The binder covered a stretch of β-strands and neighbouring loops on a DUF6299 domain-containing protein. This surface mixed hydrophobic side chains and prolines with small glycines and serines, and it had charged residues around the rim. The binder was an 81-residue helical minibinder that faced it with its second and third helices.

Target sequence: MSSRPALATAAGATLLLLAAGPAAPAEPYETVSVDPTGRVAADGAVTLSGTYRCTGGTGPVFVSSSVGQGSPTVKHGIGGTRAVCDGMDHRWENTGKPTPGHLKPGAARGEATLMELRPEGGLPLPRFHAAQQQDITLTEG

Starting binder: ESEVIKILKKVIEKRKKGVSRDKLINEALGALADFRDGNEYSIKAALQIAQIIYYLATPEKDIEALEKYLKKLEKEEKEEQ

Predicted starting complex, target first:
Amino acid sequence: MSSRPALATAAGATLLLLAAGPAAPAEPYETVSVDPTGRVAADGAVTLSGTYRCTGGTGPVFVSSSVGQGSPTVKHGIGGTRAVCDGMDHRWENTGKPTPGHLKPGAARGEATLMELRPEGGLPLPRFHAAQQQDITLTEG
Amino acid sequence: ESEVIKILKKVIEKRKKGVSRDKLINEALGALADFRDGNEYSIKAALQIAQIIYYLATPEKDIEALEKYLKKLEKEEKEEQ
Repeated sequence: MSSRPALATAAGATLLLLAAGPAAPAEPYETVSVDPTGRVAADGAVTLSGTYRCTGGTGPVFVSSSVGQGSPTVKHGIGGTRAVCDGMDHRWENTGKPTPGHLKPGAARGEATLMELRPEGGLPLPRFHAAQQQDITLTEG
Repeated sequence: ESEVIKILKKVIEKRKKGVSRDKLINEALGALADFRDGNEYSIKAALQIAQIIYYLATPEKDIEALEKYLKKLEKEEKEEQ
């Protein structure tokens, strides 16, 4: 009787389910990325960008973004846009002015999420389809 | 008057002046991300902002939906006093 390596594979799949909740691990096509370069304007406006792909849900889906610098790192919301979830690759770009504006040109930590607002009991609850955190550089502009 | 009611009134006024739904969604999503990461608002306020974003994103008559929601929030706030 030969031993089966499927136990190691099953253990890996089980760990993914525990970390991501009960969702199946077979949604490899939903993704979001943050470009390695963002912009900070003289007036403090920050622009982040990247790519995404999603297949949708029962509610509207958005690309939401944030960025932080320094220690301790305080994250600042940098807008969001309605996602087109047709299974194809798209680009996103969000511009916002964080409050208060402490972001400077230089190294930063960006984050983007694909977030659905799904109605449940008459209340649109956030459900996350994908996320990425990325080391980025903010440039003046 | 709560911060959410102030925000909702501003959103309605801007929509009536022709500011696009996409621009207002962008601003509100930025604020909502701050709730999740920065602890600037209560969980109740975050869910109310999510409701505003939902109305901006879904019905064709978004101004009507937002005005109805404003009346609901104002009634609830008066009853809490």

Every structure and outcome here was computed, not measured in an assay.

At the start, binder helix 2 laid I25 and L29 against target F62, while its N26 and D34 hydrogen-bonded to the target's backbone. Helix 3 covered target P60, F62, L117, P119 and P124. Each mutant changed the binder only, and was built from and compared with the running best, initially the starting design.

The L47V variant was predicted to lose a great deal of affinity. In helix 3, L47 had only grazed target L123 and L125, and the shorter valine made no lasting contact. So small a loss hardly explained the result, though β-branched valine also suits a helix less well than leucine.

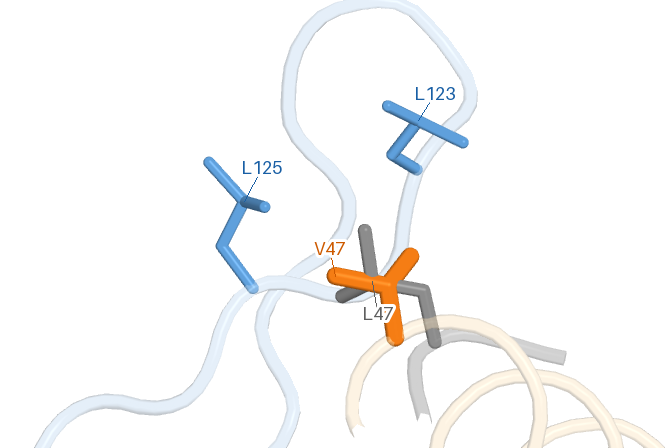
L47V near target L123 and L125, with the old side chain in gray, the new one in orange and target residues in blue. Here and below, any dashes link polar atoms that lie close in one sampled model; the text follows the consensus of the predictions, so the two can differ.

L29H, compared with the running best, was predicted to preserve affinity. Histidine kept leucine's contacts with target F62 and G80, reached G79 and hydrogen-bonded to S64. This helix 2 position evidently had room for a polar group, but with no net gain the change was not kept.

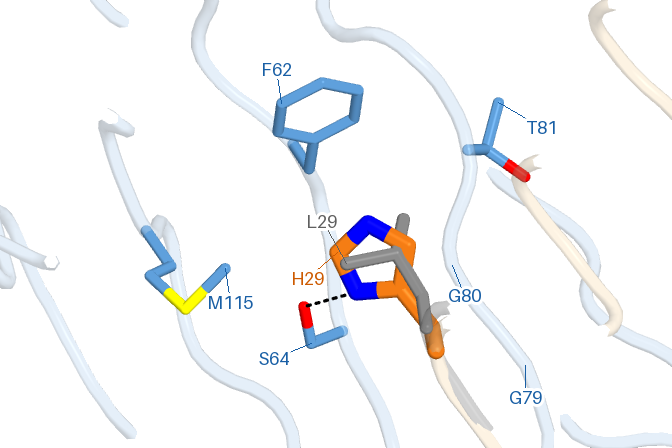
L29H among target F62, S64, G79 and G80.

For G30T+Q51L, the takeaway was that predicted binding deteriorated sharply. Binder G30 had skimmed target G77, I78 and G79; threonine hydrogen-bonded to the backbone of G79, and the binder shifted on the surface. In helix 3, L51 touched target P124 as glutamine had. Adding bulk so close to a strand may have caused the shift, but this pair alone could not apportion the loss.

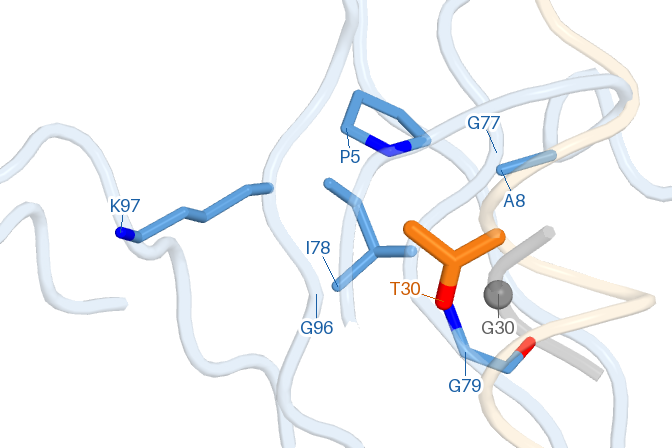
G30T beside target G77, I78 and G79.

The binder bearing Y54H was expected to engage the target less tightly than the running best. Histidine met the same target prolines as tyrosine, P60, P119 and P124. Proline rings stack well against aromatic faces, so the smaller, more polar ring of histidine probably covered them less effectively.

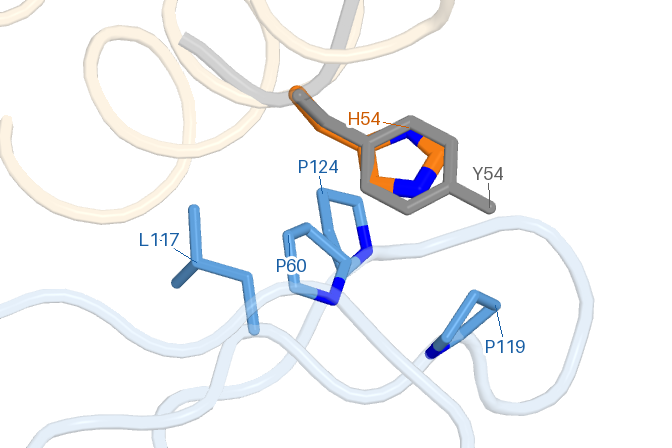
Y54H with target P60, L117, P119 and P124.

The Q51L variant, now on its own, lost much of its predicted affinity. Both side chains rested against target P124. Elsewhere, binder Y54 reached target L117 and binder T58 left target P60, none of which clearly accounted for the drop. Q51L was therefore enough to cause a large loss without G30T, even though leucine beside a proline looks chemically reasonable.

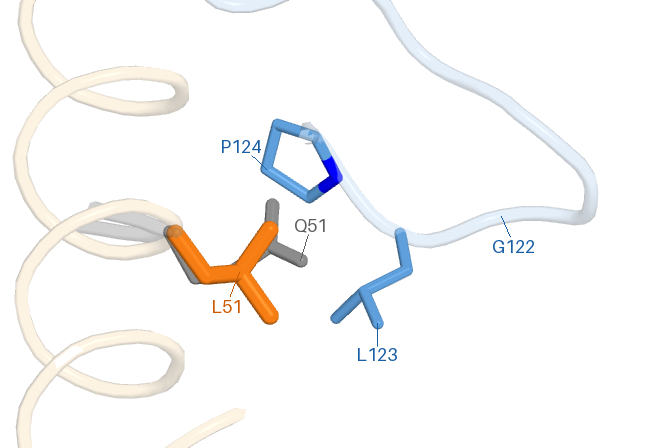
Q51L near target G122, L123 and P124.

P59A was predicted to enhance affinity, and this mutant became the running best. Neither residue at this loop position, just past helix 3, held a contact with the target. Binder L32 now touched target M115, but it had also done so in mutants that fared worse. The contacts left the gain unexplained; removing proline's backbone constraint may have let the end of the helix settle differently.

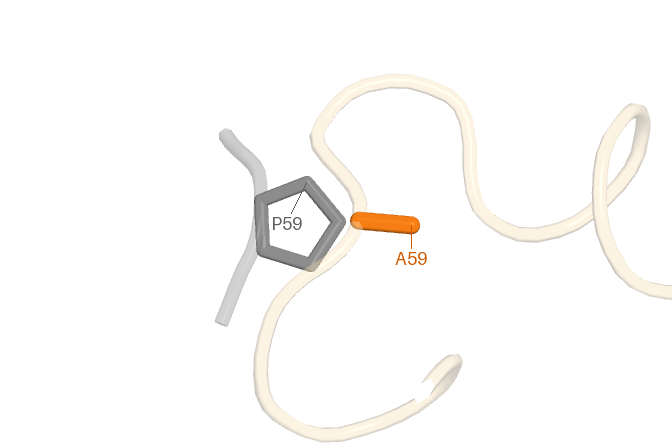
P59A, with no target residue close enough to be drawn.

With D34E+L47Y, modelled binding deteriorated. Glutamate kept the hydrogen bond that aspartate had made to the backbone of target G77, and tyrosine settled against target P126, which leucine had only brushed. Nothing in those contacts looked harmful, and the loss could not be assigned to either change.

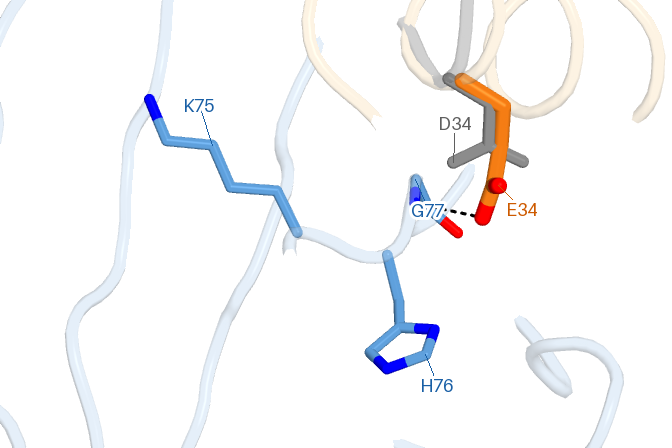
D34E beside target K75, H76 and G77.

The binder bearing L29F was predicted to engage the target about as tightly as the running best. The ring added target S64, G79 and M115 to leucine's contacts with F62 and G80. However, binder L32 lost target M115, binder D34 lost its bond to target G77, and a salt bridge from binder R36 to target E111 broke. Gains and losses seemed to cancel, so leucine stayed.

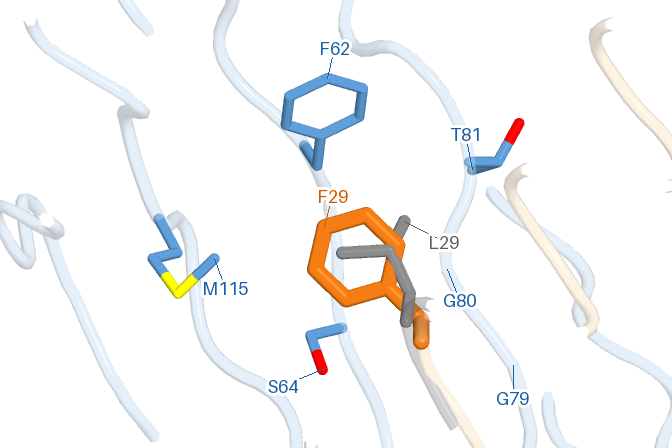
L29F among target F62, S64, G79, G80 and M115.

The D37Q variant kept roughly the same computed affinity. In the loop after helix 2, aspartate had leaned against target K75; glutamine did likewise and added a hydrogen bond to its backbone. That bond may have offset the loss of a negative charge near the lysine. The change was not carried forward.

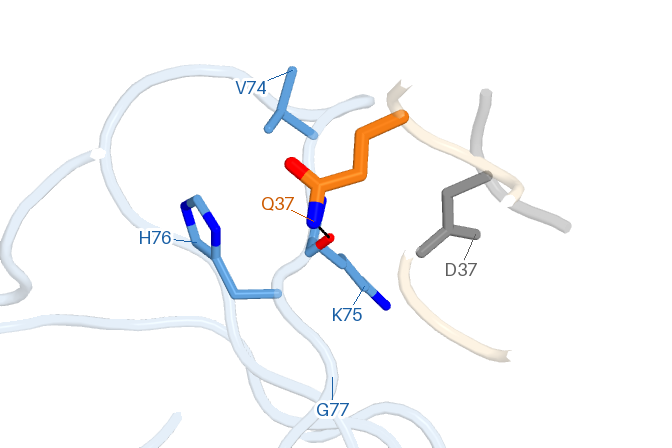
D37Q near target V74, K75 and H76, with the old binder laid onto the new pose.

Y54R was predicted to reduce affinity greatly. Tyrosine had nestled among target P60, P119 and P124, whereas arginine left P60 and made only glancing contact with L117, P119, G122 and P124. A flexible, charged chain appeared to be an even poorer substitute than histidine on this nonpolar patch.

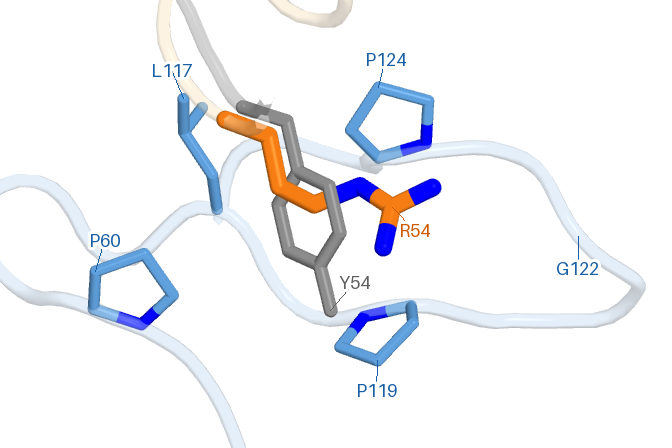
Y54R with target P60, L117, P119, G122 and P124.

The takeaway for L32F was that predicted binding improved, making it the running best, with P59A retained. From helix 2, leucine had reached target M115, and phenylalanine spanned both M115 and P126. Binder L47 also closed onto P126, and binder N39 met target V74. Methionine and proline are both good partners for an aromatic ring, which plausibly filled space that leucine had left open.

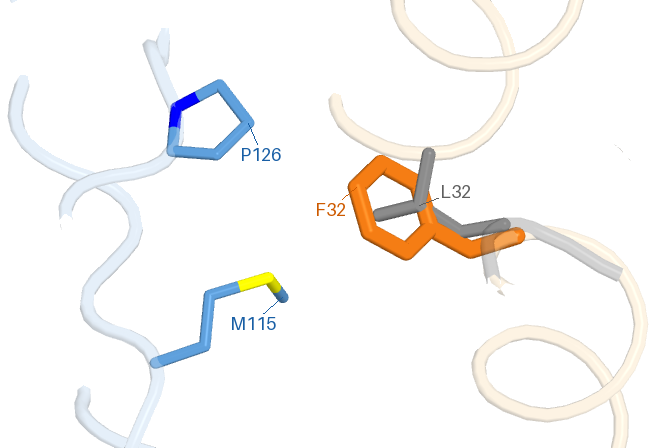
L32F against target M115 and P126.

The binder bearing N39L was expected to hold the target about as tightly as the running best, and was set aside. Asparagine at this loop position had touched target V74, while leucine found no stable partner. The newly formed V74 contact thus seemed to contribute little.

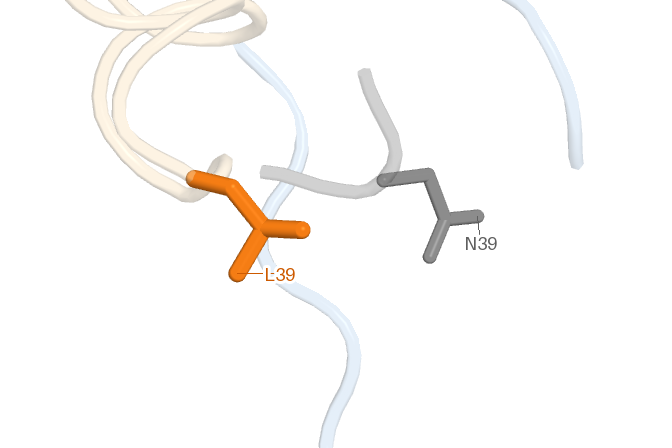
N39L, with the old binder laid onto the new pose and no target residue close enough to be drawn.

The Y41G variant also kept its predicted affinity and was not adopted. Neither tyrosine nor glycine made sustained contact with the target from this loop. Removing a whole aromatic ring cost little here, in contrast to the changes at binder Y54.

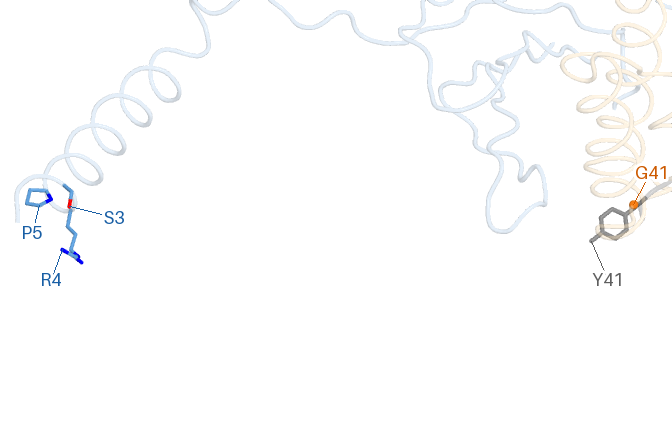
Y41G with target S3, R4 and P5.

L29Y, compared with the running best, was predicted to reduce affinity steeply. Tyrosine went beyond leucine's F62 and G80 to touch target S64, G79 and M115, just as phenylalanine had, so the contacts did not explain the difference. Its hydroxyl may have been hard to accommodate, or the binder's newly added F32 may have left less room for a large ring near M115.

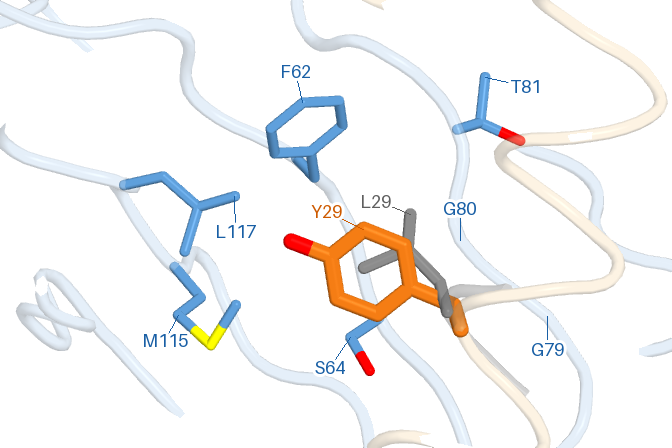
L29Y among target F62, S64, G79, G80 and M115.

For E40A+A57R, computed binding deteriorated badly. Binder position 40, in the loop, had no regular target contact before or after. In helix 3, A57 had sat against target P60 and F62, with its backbone hydrogen-bonded to target R82. Arginine lost that bond and brought its positive charge close to R82, and the binder shifted. Repulsion and crowding were the likeliest causes, although A57R was never tested alone.

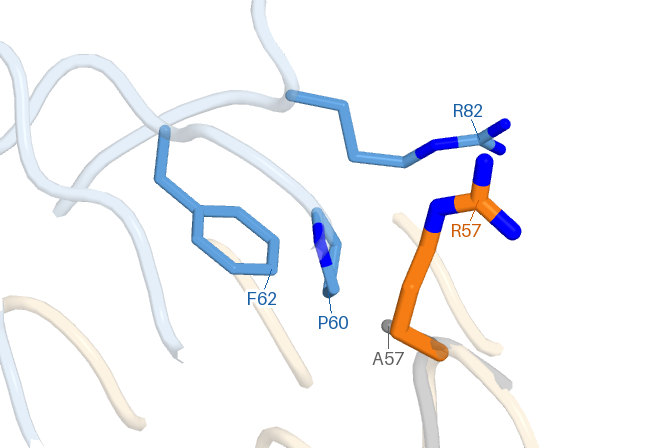
A57R with target P60, F62 and R82.

The binder bearing A33V+N39V was predicted to engage the target about as tightly as the running best. In helix 2, valine firmed up alanine's faint contact with target G77, while V39 let go of target V74, as L39 had. Extra nonpolar bulk brought no net benefit, and neither change was kept.

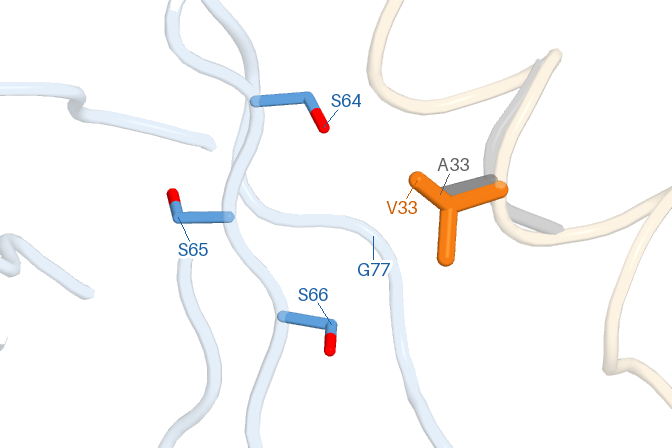
A33V near target S64, S65, S66 and G77.

The L47I variant lost predicted affinity. Leucine by now lay against target P126, and isoleucine failed to hold that contact; binder N39 also left target V74. Like valine, isoleucine branches next to the backbone, so leucine's shape probably mattered as well as its hydrophobicity.

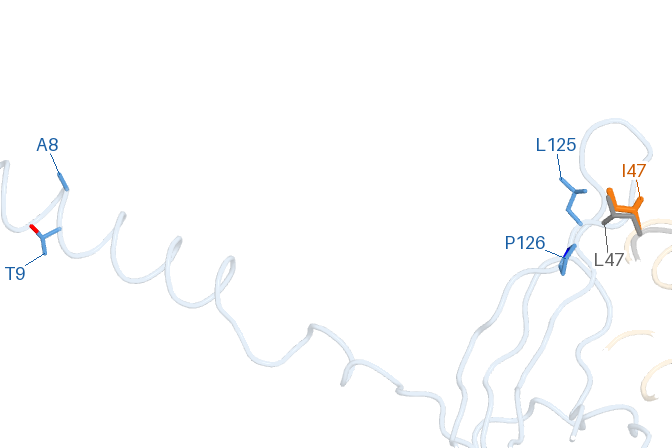
L47I near target L125 and P126.

L29N+A33N was predicted to enhance affinity, and became the running best. N29 gave up leucine's contact with target F62, stayed against G80 and hydrogen-bonded to S64. One helical turn along, N33 replaced alanine's light touch on target G77 with a hydrogen bond to the backbone of S65. Binder F32 also reached target F128, and binder D37 formed a salt bridge with target K75. Short amides seemed well matched to this shallow, serine-rich strand, but neither change could take the credit alone: H29 had bonded to S64 too, without a gain.

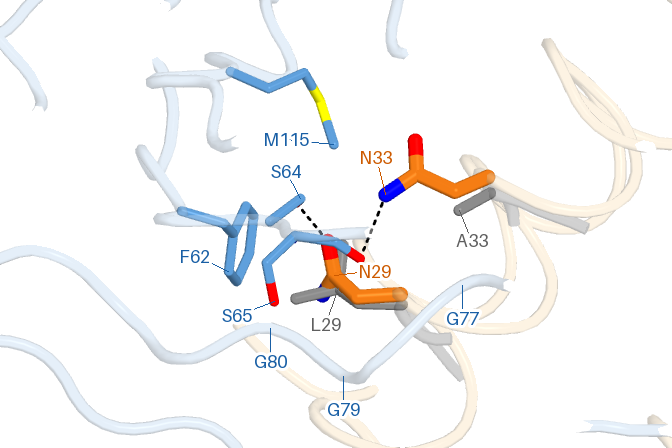
L29N+A33N with target F62, S64, S65, G77 and G80.

With D34T+Y54R, predicted binding deteriorated greatly. Threonine preserved aspartate's bond to the backbone of target G77. Arginine hydrogen-bonded to the backbone of target R118 and G122 and still touched P124, but abandoned tyrosine's contacts with P60, L117 and P119. Binder F32 also lost target F128, and the bridge from binder R36 to target E111 broke. Since Y54R had already done badly alone, it was the probable cause, despite its new hydrogen bonds.

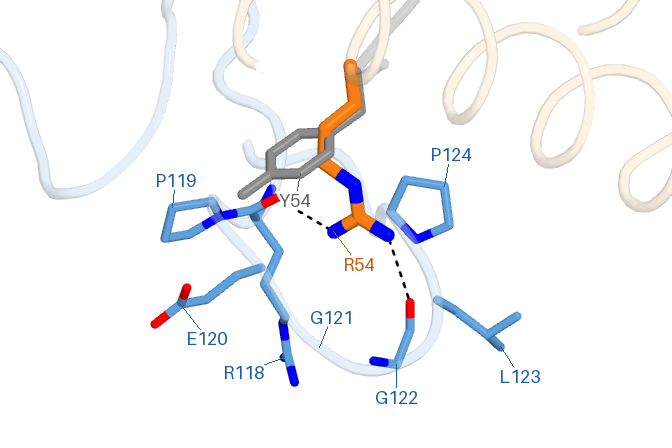
Y54R beside target R118, P119, G122 and P124.

The best design overall carried L29N+L32F+A33N+P59A. It was predicted to bind far better than the starting design, with a confidently modelled interface.

Final binder: ESEVIKILKKVIEKRKKGVSRDKLINEANGAFNDFRDGNEYSIKAALQIAQIIYYLATAEKDIEALEKYLKKLEKEEKEEQ

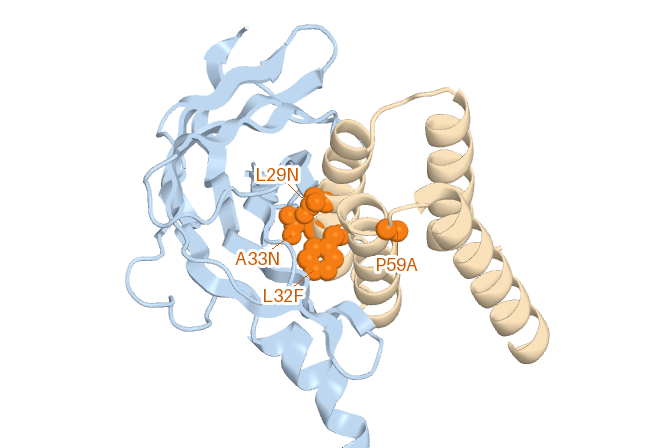
The final complex, with the target in pale blue, the binder in pale orange and the side chains that differ from the start as orange spheres.

The predictions favored a binder that gave each part of this surface its own chemistry. On the nonpolar side, they favored tyrosine at binder position 54 among target P60, L117, P119 and P124, phenylalanine at 32 across target M115, P126 and F128, and leucine at 47 beside target P126. Binder I25, A50 and I53 completed the cover of target F62 and L117, though they were never varied. Along the serine- and glycine-rich strands, the preference was for short polar side chains: the asparagine pair at 29 and 33 bonding to target S64 and S65, alongside binder N26 and D34 bonding to the backbone. At the rim, binder R36 and D37 paired with target E111 and K75, while loop positions 39 and 41 tolerated change and alanine beat proline at 59.

The predictions disfavored histidine or arginine at binder position 54, β-branched residues at 47, leucine in place of Q51, tyrosine at 29 alongside F32 and, less certainly, a bulky positive residue at 57 facing target R82. Extra contacts were no guarantee of better predicted binding, especially when they displaced existing ones.